The starting design is a 94-residue minibinder that lies against a pyridoxamine 5'-phosphate oxidase-like FMN-binding protein from Amycolatopsis methanolica, mainly through its second helix and the loop leading into its fifth.

Target sequence: MNPEEVAEFLHAGHTALVASHRSDRTIHLVPMWYEIVDGNPSMWSFARSQKVLNLRRDPTVTVLVEAGSEYQELRGVQLTGKARIVDDPAEVLRIGAQIHRKYNAPAEAGPQELPEALRRQAAKRVVIVVTVDRTASWDHRKLGGGY

Starting design: QKLKLKLDEEELKKKFGDDDDDAKEDAKEFMELMQEVVNELPEKLKAVGVKNANFTLEDMKKMRDAFEQQYKHPGMILTEDDVANFIKKFLEKQ

Backbone model:
């Protein structure tokens, strides 16, 4: 994929698979909702979750977004980089609202009052912000069905 | 009348395991929001086309179980409107 195609794919509402290192050197891998905020993949997580503990200890992170069920339709983007944990309450709420809008209300126009449920949830959470060092992508629709 | 489900931490741990605290927290928040929408926010249900909804405690338990069975994405963000839409879809399957 070219950069514009990567950006479009990452916006399309696919879930991300997020990999982090546990203290025993095994991989913790979970699906997450996310948004691209100022070019950075950003994820909302419970502040004491295993992935947050892992990334505070070792910020090395891989994010995979993929789609397609048939070989000739497979697409994906792998993002490798370092995680930063954001715990400022105003930023957590702002980014959480953007993630929610991406997956639940992408077409709404005009200003909206933030739901009280969102404010309560933000109080328990942090944002994982990924600084991307490497991007790899594939789009089998361009390869004519070959390996 | 107000309907209330007790939160069972040990049951949530069995269903979602120990390794994904986001899944357990999301389940707790769904239950809290579901109770709030059913008990306090009839306008949210009306807004999604749910009229004359008389919920029993059994209905609340079934909705909890349905959410827990369908939930695959830890770190979901749920609002009152999202839960109202879930309730609408649940009732359509009954």
């Amino acid at each position: 994929m070219n950069p514009e195609e990567v950006a479009e794919f990452l916006h399309a509402g696919h879930t991300a698979l997020v990999a982090s290192h546990r203290s025993d050197r095994t991989i913790h891998l979970v699906p997450m909702w996310y948004e691209i905020v100022d070019g950075n993949p950003s994820m909302w997580s419970f502040a004491r979750s295993q992935k947050v503990l892992n990334l505070r200890r070792d910020p090395t992170v891989t994010v995979l977004v993929e789609a397609g069920s048939e070989y000739q339709e497979l697409r994906g983007v792998q993002l490798t980089g370092k995680a930063r944990i954001v715990d400022d309450p105003a930023e957590v709420l702002r980014i959480g609202a953007q993630i929610h809008r991406k997956y639940n209300a992408p077409a709404e126009a005009g200003p909206q009052e933030l739901p009280e449920a969102l404010r309560r949830q933000a109080a328990k959470r942090v944002v994982i912000v990924v600084t991307v060092d490497r991007t790899a992508s594939w789009d089998h629709r361009k390869l004519g069905g070959g390996y | 009348q107000k309907l209330k489900l007790k939160l069972d931490e040990e049951e949530l741990k069995k269903k979602f395991g120990d390794d994904d605290d986001d899944a357990k927290e999301d389940a707790k928040e769904f239950m809290e929001l579901m109770q709030e929408v059913v008990n306090e926010l009839p306008e949210k249900l009306k807004a999604v086309g749910v009229k004359n909804a008389n919920f029993t405690l059994e209905d609340m338990k079934k909705m909890r179980d349905a959410f827990e069975q369908q939930y695959k994405h830890p770190g979901m963000i749920l609002t009152e409107d999202d839960v109202a839409n879930f309730i609408k879809k649940f009732l359509e399957k009954q």

Helix 2 presents an acidic face: binder D22, E25, D26, E29 and E36 form salt bridges among the target's K51, R120, K124 and R125, and the start of the helix rests against target F46. In the loop, binder I77 sits among target W33, W44, G96, I99 and H100. Structures and outcomes here are computed, so every statement about binding is a prediction rather than a measurement. Each mutant is made from and compared with the working design, the best so far.

The first mutant, D26→L/L33→F, is predicted to be strongly deleterious. It removes the salt bridge from binder D26 to target R125 and puts a large ring where binder L33 meets target A117. The mutant cannot be placed reliably on the target, so its contacts cannot show which change is responsible.

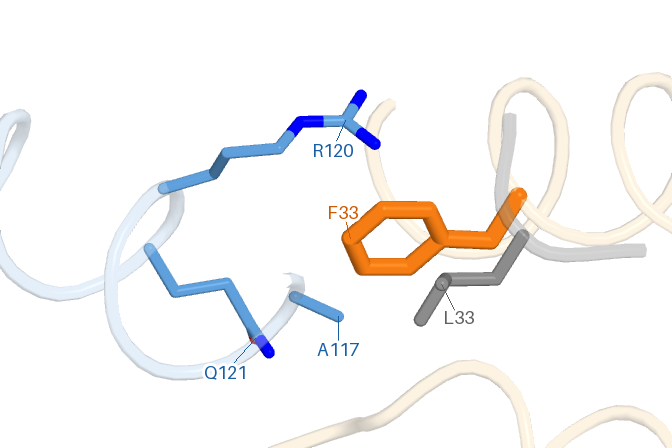
Binder L33→F beside target A117, R120 and Q121, with the old side chain gray, the new one orange and target residues blue. In every panel, a dashed line is a polar contact in that particular model; some don't hold up in repeat predictions, and the text doesn't count them.

L33→M/E80→D is predicted to be deleterious. Both original residues touch target A117, and binder E80 also hydrogen-bonds to its backbone. A shorter acid might not reach that backbone, but no dependable model of the complex emerges to confirm this.

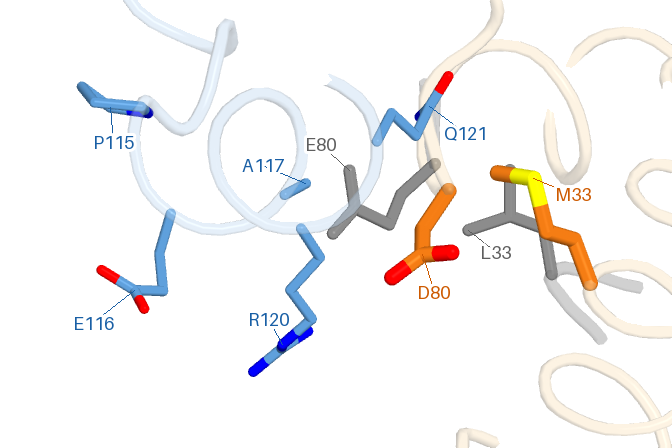
Binder L33→M/E80→D near target P115, E116, A117, R120 and Q121.

D22→E/A27→M is predicted to be beneficial and becomes the working design. Binder E22 keeps the aspartate's interactions, including hydrogen bonds to target S45 and the F46 backbone and a salt bridge to K51. Binder position 27 has no consistent contact before or after, and I77 slips away from target G96. The contacts do not explain the gain, though glutamate suits a helix better than aspartate does.

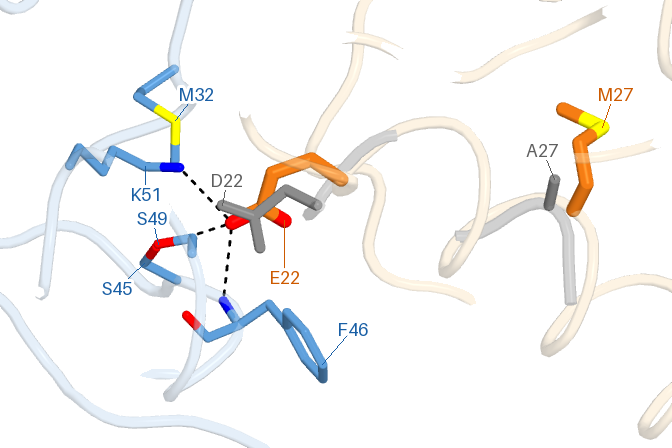
Binder D22→E/A27→M with target M32, S45, F46, S49 and K51.

For D19→H/E22→T, the predicted effect is neutral, and the working design stays as it is. Binder position 19 loses its bonds to target R22 and H28. Binder T22 touches target F46 and S49 but lacks the glutamate's hydrogen bonds and salt bridge. Those links may be dispensable, or offset by new contacts from binder D21 to target S49 and the Q50 backbone.

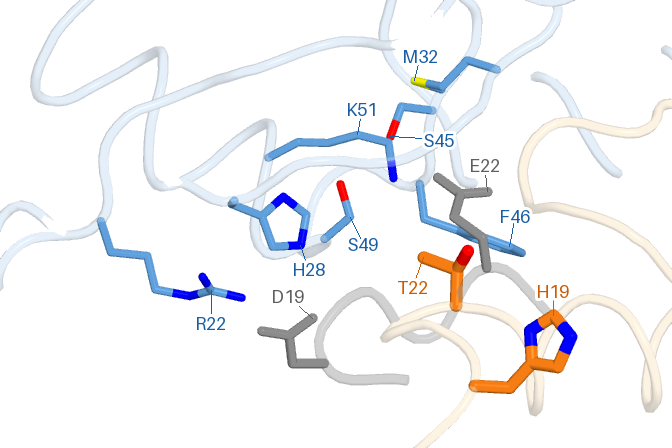
Binder D19→H/E22→T with target R22, H28, S45, F46, S49 and K51.

D21→F alone is predicted to be neutral and is not kept. Binder D21 has no lasting contact in the working design, whereas the new ring lies against target F46 and R48. Meanwhile, binder D19 loses its salt bridge to target R22, and binder E22 its hydrogen bonds to target S45 and F46. Added packing and lost polar bonds may roughly cancel.

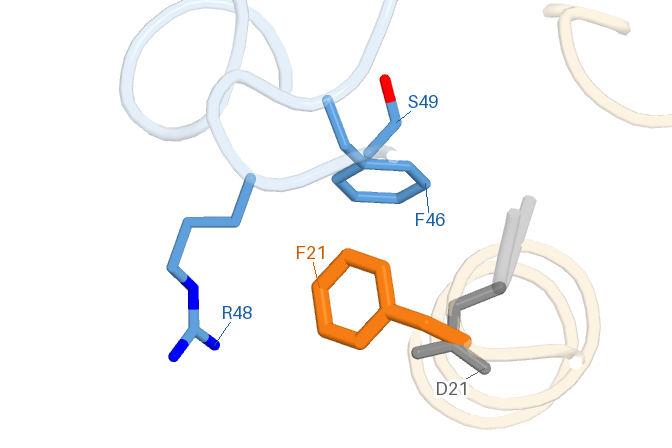
Binder D21→F beside target F46, R48 and S49.

The prediction for I77→S/E80→F is deleterious. Binder S77 still meets target W44 and H100 but no longer reaches W33 or I99, probably leaving a largely hydrophobic pocket underfilled. Binder F80 stays against target A117 but cannot make the glutamate's hydrogen bonds to the backbone of E116 and A117. Either loss could account for the result.

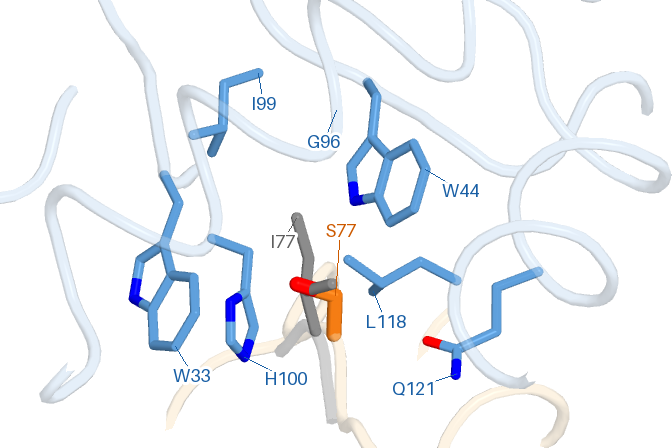
Binder I77→S among target W33, W44, G96, I99 and H100.

E25→I/P74→K is predicted to be strongly deleterious. In the working design, binder E25 leans on target F46 and binder P74 on target P31. The mutant has no trustworthy bound arrangement to inspect. Losing proline may loosen the loop, and both changes make the binder less negative opposite a site rich in basic residues.

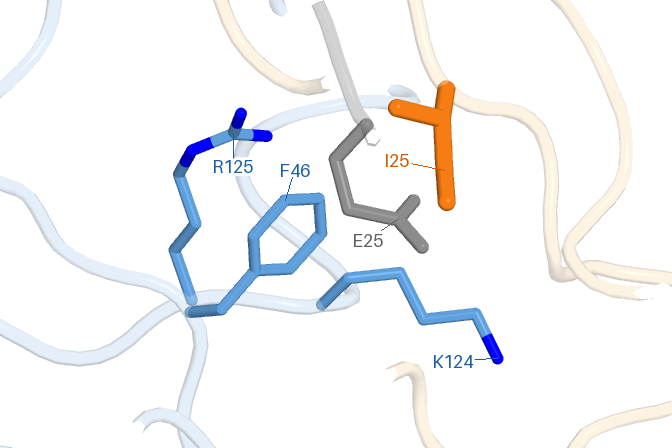
Binder E25→I near target F46, K124 and R125.

With E22→Q/E29→T, the effect is predicted to be deleterious. Binder Q22 keeps its hold on target F46 but loses S45 and the salt bridge to K51. Binder T29 still touches target Q121 but cannot pair with K124 and R125. Since an earlier mutant loses the charge at position 22 without net cost, position 29 is the likelier cause.

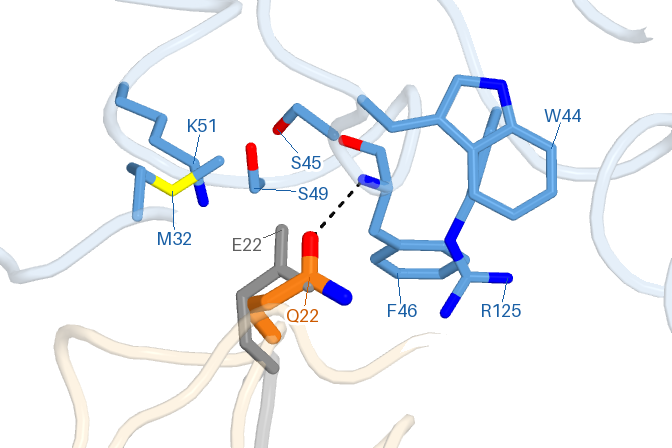
Binder E22→Q with target S45, F46, S49 and K51.

D19→L/H73→Y is predicted to be highly deleterious. Binder L19 gives up the bonds to target R22 and H28, while Y73 presses on target P31, which the histidine only grazes. Binder E80 also loses its hydrogen bond to the target E116 backbone. The neutral mutant containing D19→H sheds the same position 19 contacts, so suspicion falls on the tyrosine's bulk, although neither change is isolated.

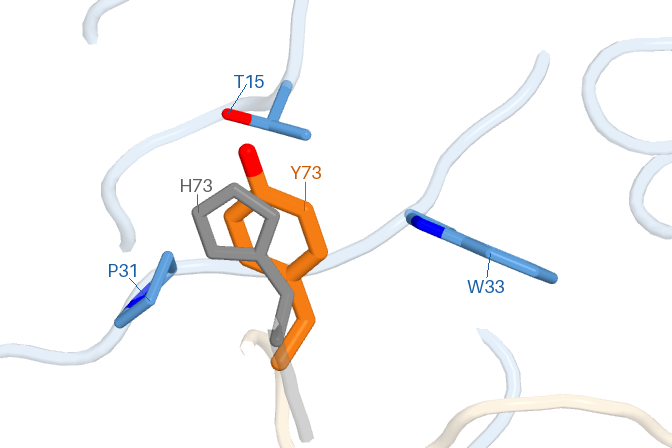
Binder H73→Y beside target T15, P31 and W33.

T79→Y/D82→Q has a strongly deleterious predicted effect. Binder Y79 retains target H100 and P115 but loses L118, and Q82 trades a hydrogen bond to target H100 for a glancing contact with N104. Binder I77 also parts from target W33. The larger side chains may unseat the loop, and new contacts along helix 2 apparently do not compensate.

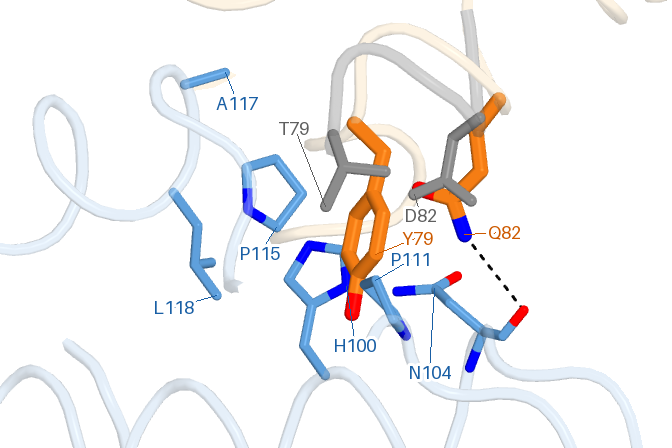
Binder T79→Y/D82→Q with target H100, N104, P115 and L118.

H73→N/T79→L is predicted to be neutral and is not carried forward. Binder N73 rests on target P31, and L79 adds target A117 to the threonine's contacts with H100, P115 and L118. Binder I77 regains target G96, while E80 loses its bond to target E116. Both positions seem to tolerate moderately sized replacements, though the extra contact brings no clear gain.

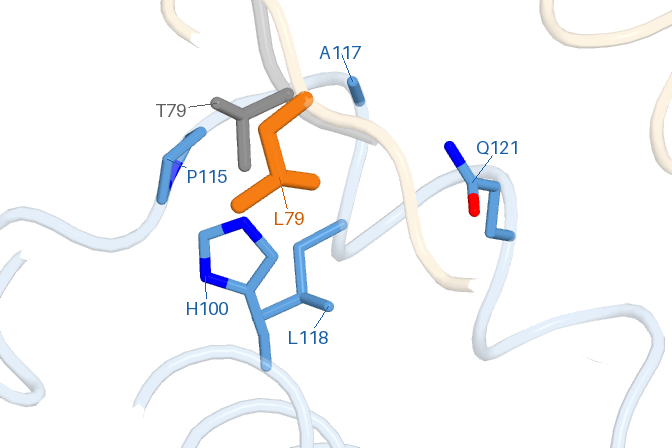
Binder T79→L among target H100, P115, A117, L118 and Q121.

The mutant E29→D/L78→P is predicted to be deleterious. Binder D29 keeps the contact with target Q121 and the salt bridges to K124 and R125, and binder P78 keeps the backbone hydrogen bond to Q121. The contacts therefore offer no explanation. Aspartate's poorer fit in a helix or proline's restriction of the loop could be the cost.

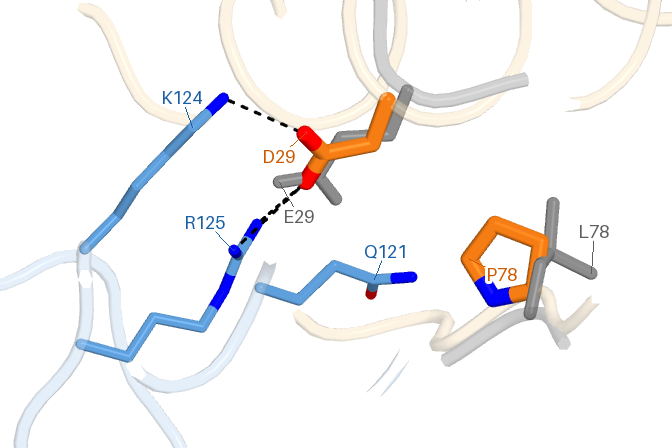
Binder E29→D/L78→P near target Q121, K124 and R125.

Together, D21→F/D82→T are predicted to be beneficial, and both join the working design. Binder F21 again lies against target F46 and R48, with the same polar losses nearby. Binder T82 exchanges the hydrogen bond to target H100 for packing against N104, which also gains a hydrogen bond from the binder's I77 backbone. Because D21→F alone is neutral, D82→T appears to make the difference, at least alongside F21, perhaps by settling the loop against target N104.

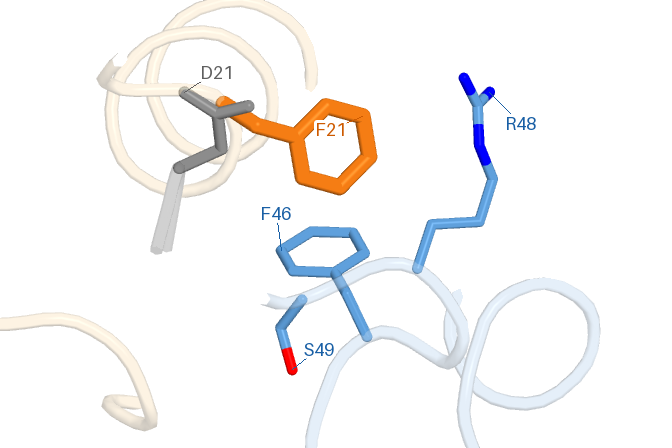
Binder D21→F with target F46, R48 and S49.

I77→H/L78→I is predicted to be strongly deleterious. Binder H77 keeps the isoleucine's pocket neighbours, adds target G96 and L118, and hydrogen-bonds to the H100 backbone, while binder I78 preserves the bond to target Q121. However, binder positions 77 and 82 both lose their hold on target N104. Burying a polar ring and shifting the loop may cost more than the added contacts return.

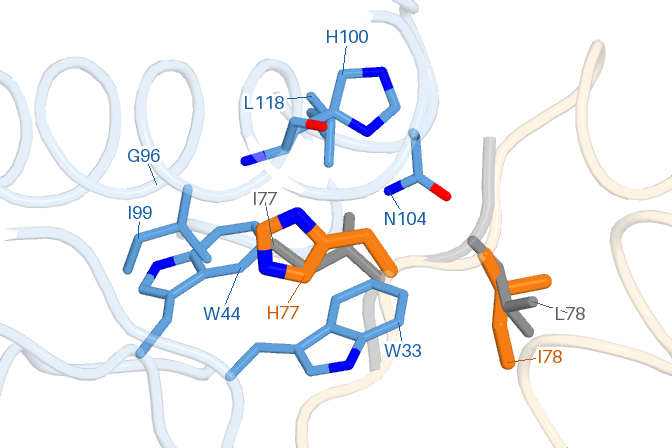
Binder I77→H/L78→I among target W33, W44, I99, H100 and N104.

The single change D26→I is predicted to be beneficial and enters the working design. It replaces a salt bridge to target R125 with hydrophobic contact against F46, while binder E29 still pairs with R125. Farther away, binder H73 gains a hydrogen bond to target W33 as binder M76 leaves it. Covering the F46 ring seems worth more here than another charge pair. The earlier result for D26→L/L33→F may thus reflect the phenylalanine, though leucine's shape or the different background could also matter.

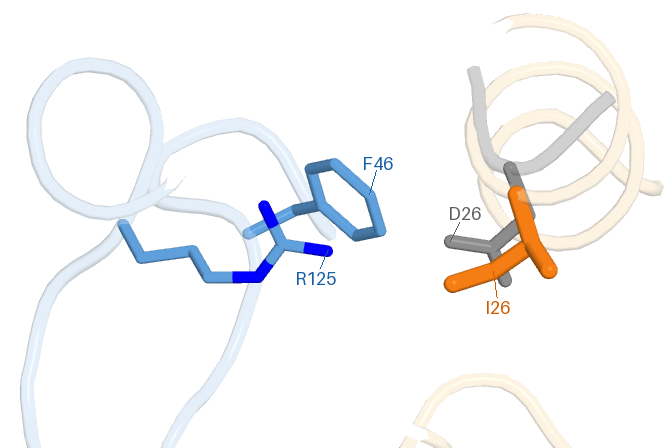
Binder D26→I beside target F46 and R125.

For P74→V/T82→N, the prediction is strongly deleterious. Binder V74 loses the proline's contact with target V30 and only brushes P31 and M32, and neighbouring binder H73 lets go of target P31 and W33. Binder N82 scarcely reaches target N104. Both ends of this stretch appear to loosen, and their effects cannot be separated.

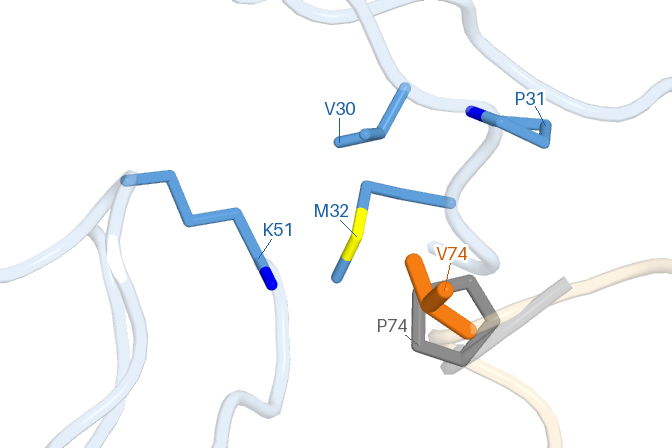
Binder P74→V near target V30, P31, M32 and K51.

The best design overall carries D21→F/D22→E/D26→I/A27→M/D82→T. It is predicted to be far better than the start, with a confidently modelled interface.

Final design: QKLKLKLDEEELKKKFGDDDFEAKEIMKEFMELMQEVVNELPEKLKAVGVKNANFTLEDMKKMRDAFEQQYKHPGMILTEDTVANFIKKFLEKQ

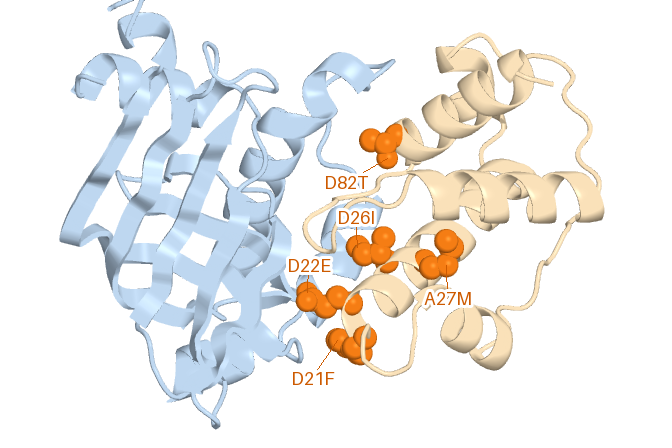
The whole final complex, with the target pale blue, the binder pale orange and side chains that differ from the start as orange spheres.

Along helix 2, the predictions favor hydrophobic cover for target F46, surrounded by acids. Isoleucine at binder position 26 gives the clearest gain, and phenylalanine at 21 is accommodated. Binder glutamates 22, 25, 29 and 36 pair with target K51, K124, R125 and R120 respectively, while binder L33 meets target A117.

Around the loop, they favor an aliphatic isoleucine at binder position 77 for the target's W33 and W44 pocket, proline at 74, moderately sized residues at 73 and 79, glutamate at 80 to reach the target A117 backbone, and a compact threonine at 82 against target N104.

The predictions disfavor mutants with large aromatics at binder positions 33, 73, 79 or 80, polar residues at 77, proline at 78, amides at 82, or replacements for E25, E29 or P74. Each of these cautions comes from paired changes, so it marks a likely liability rather than an isolated cause.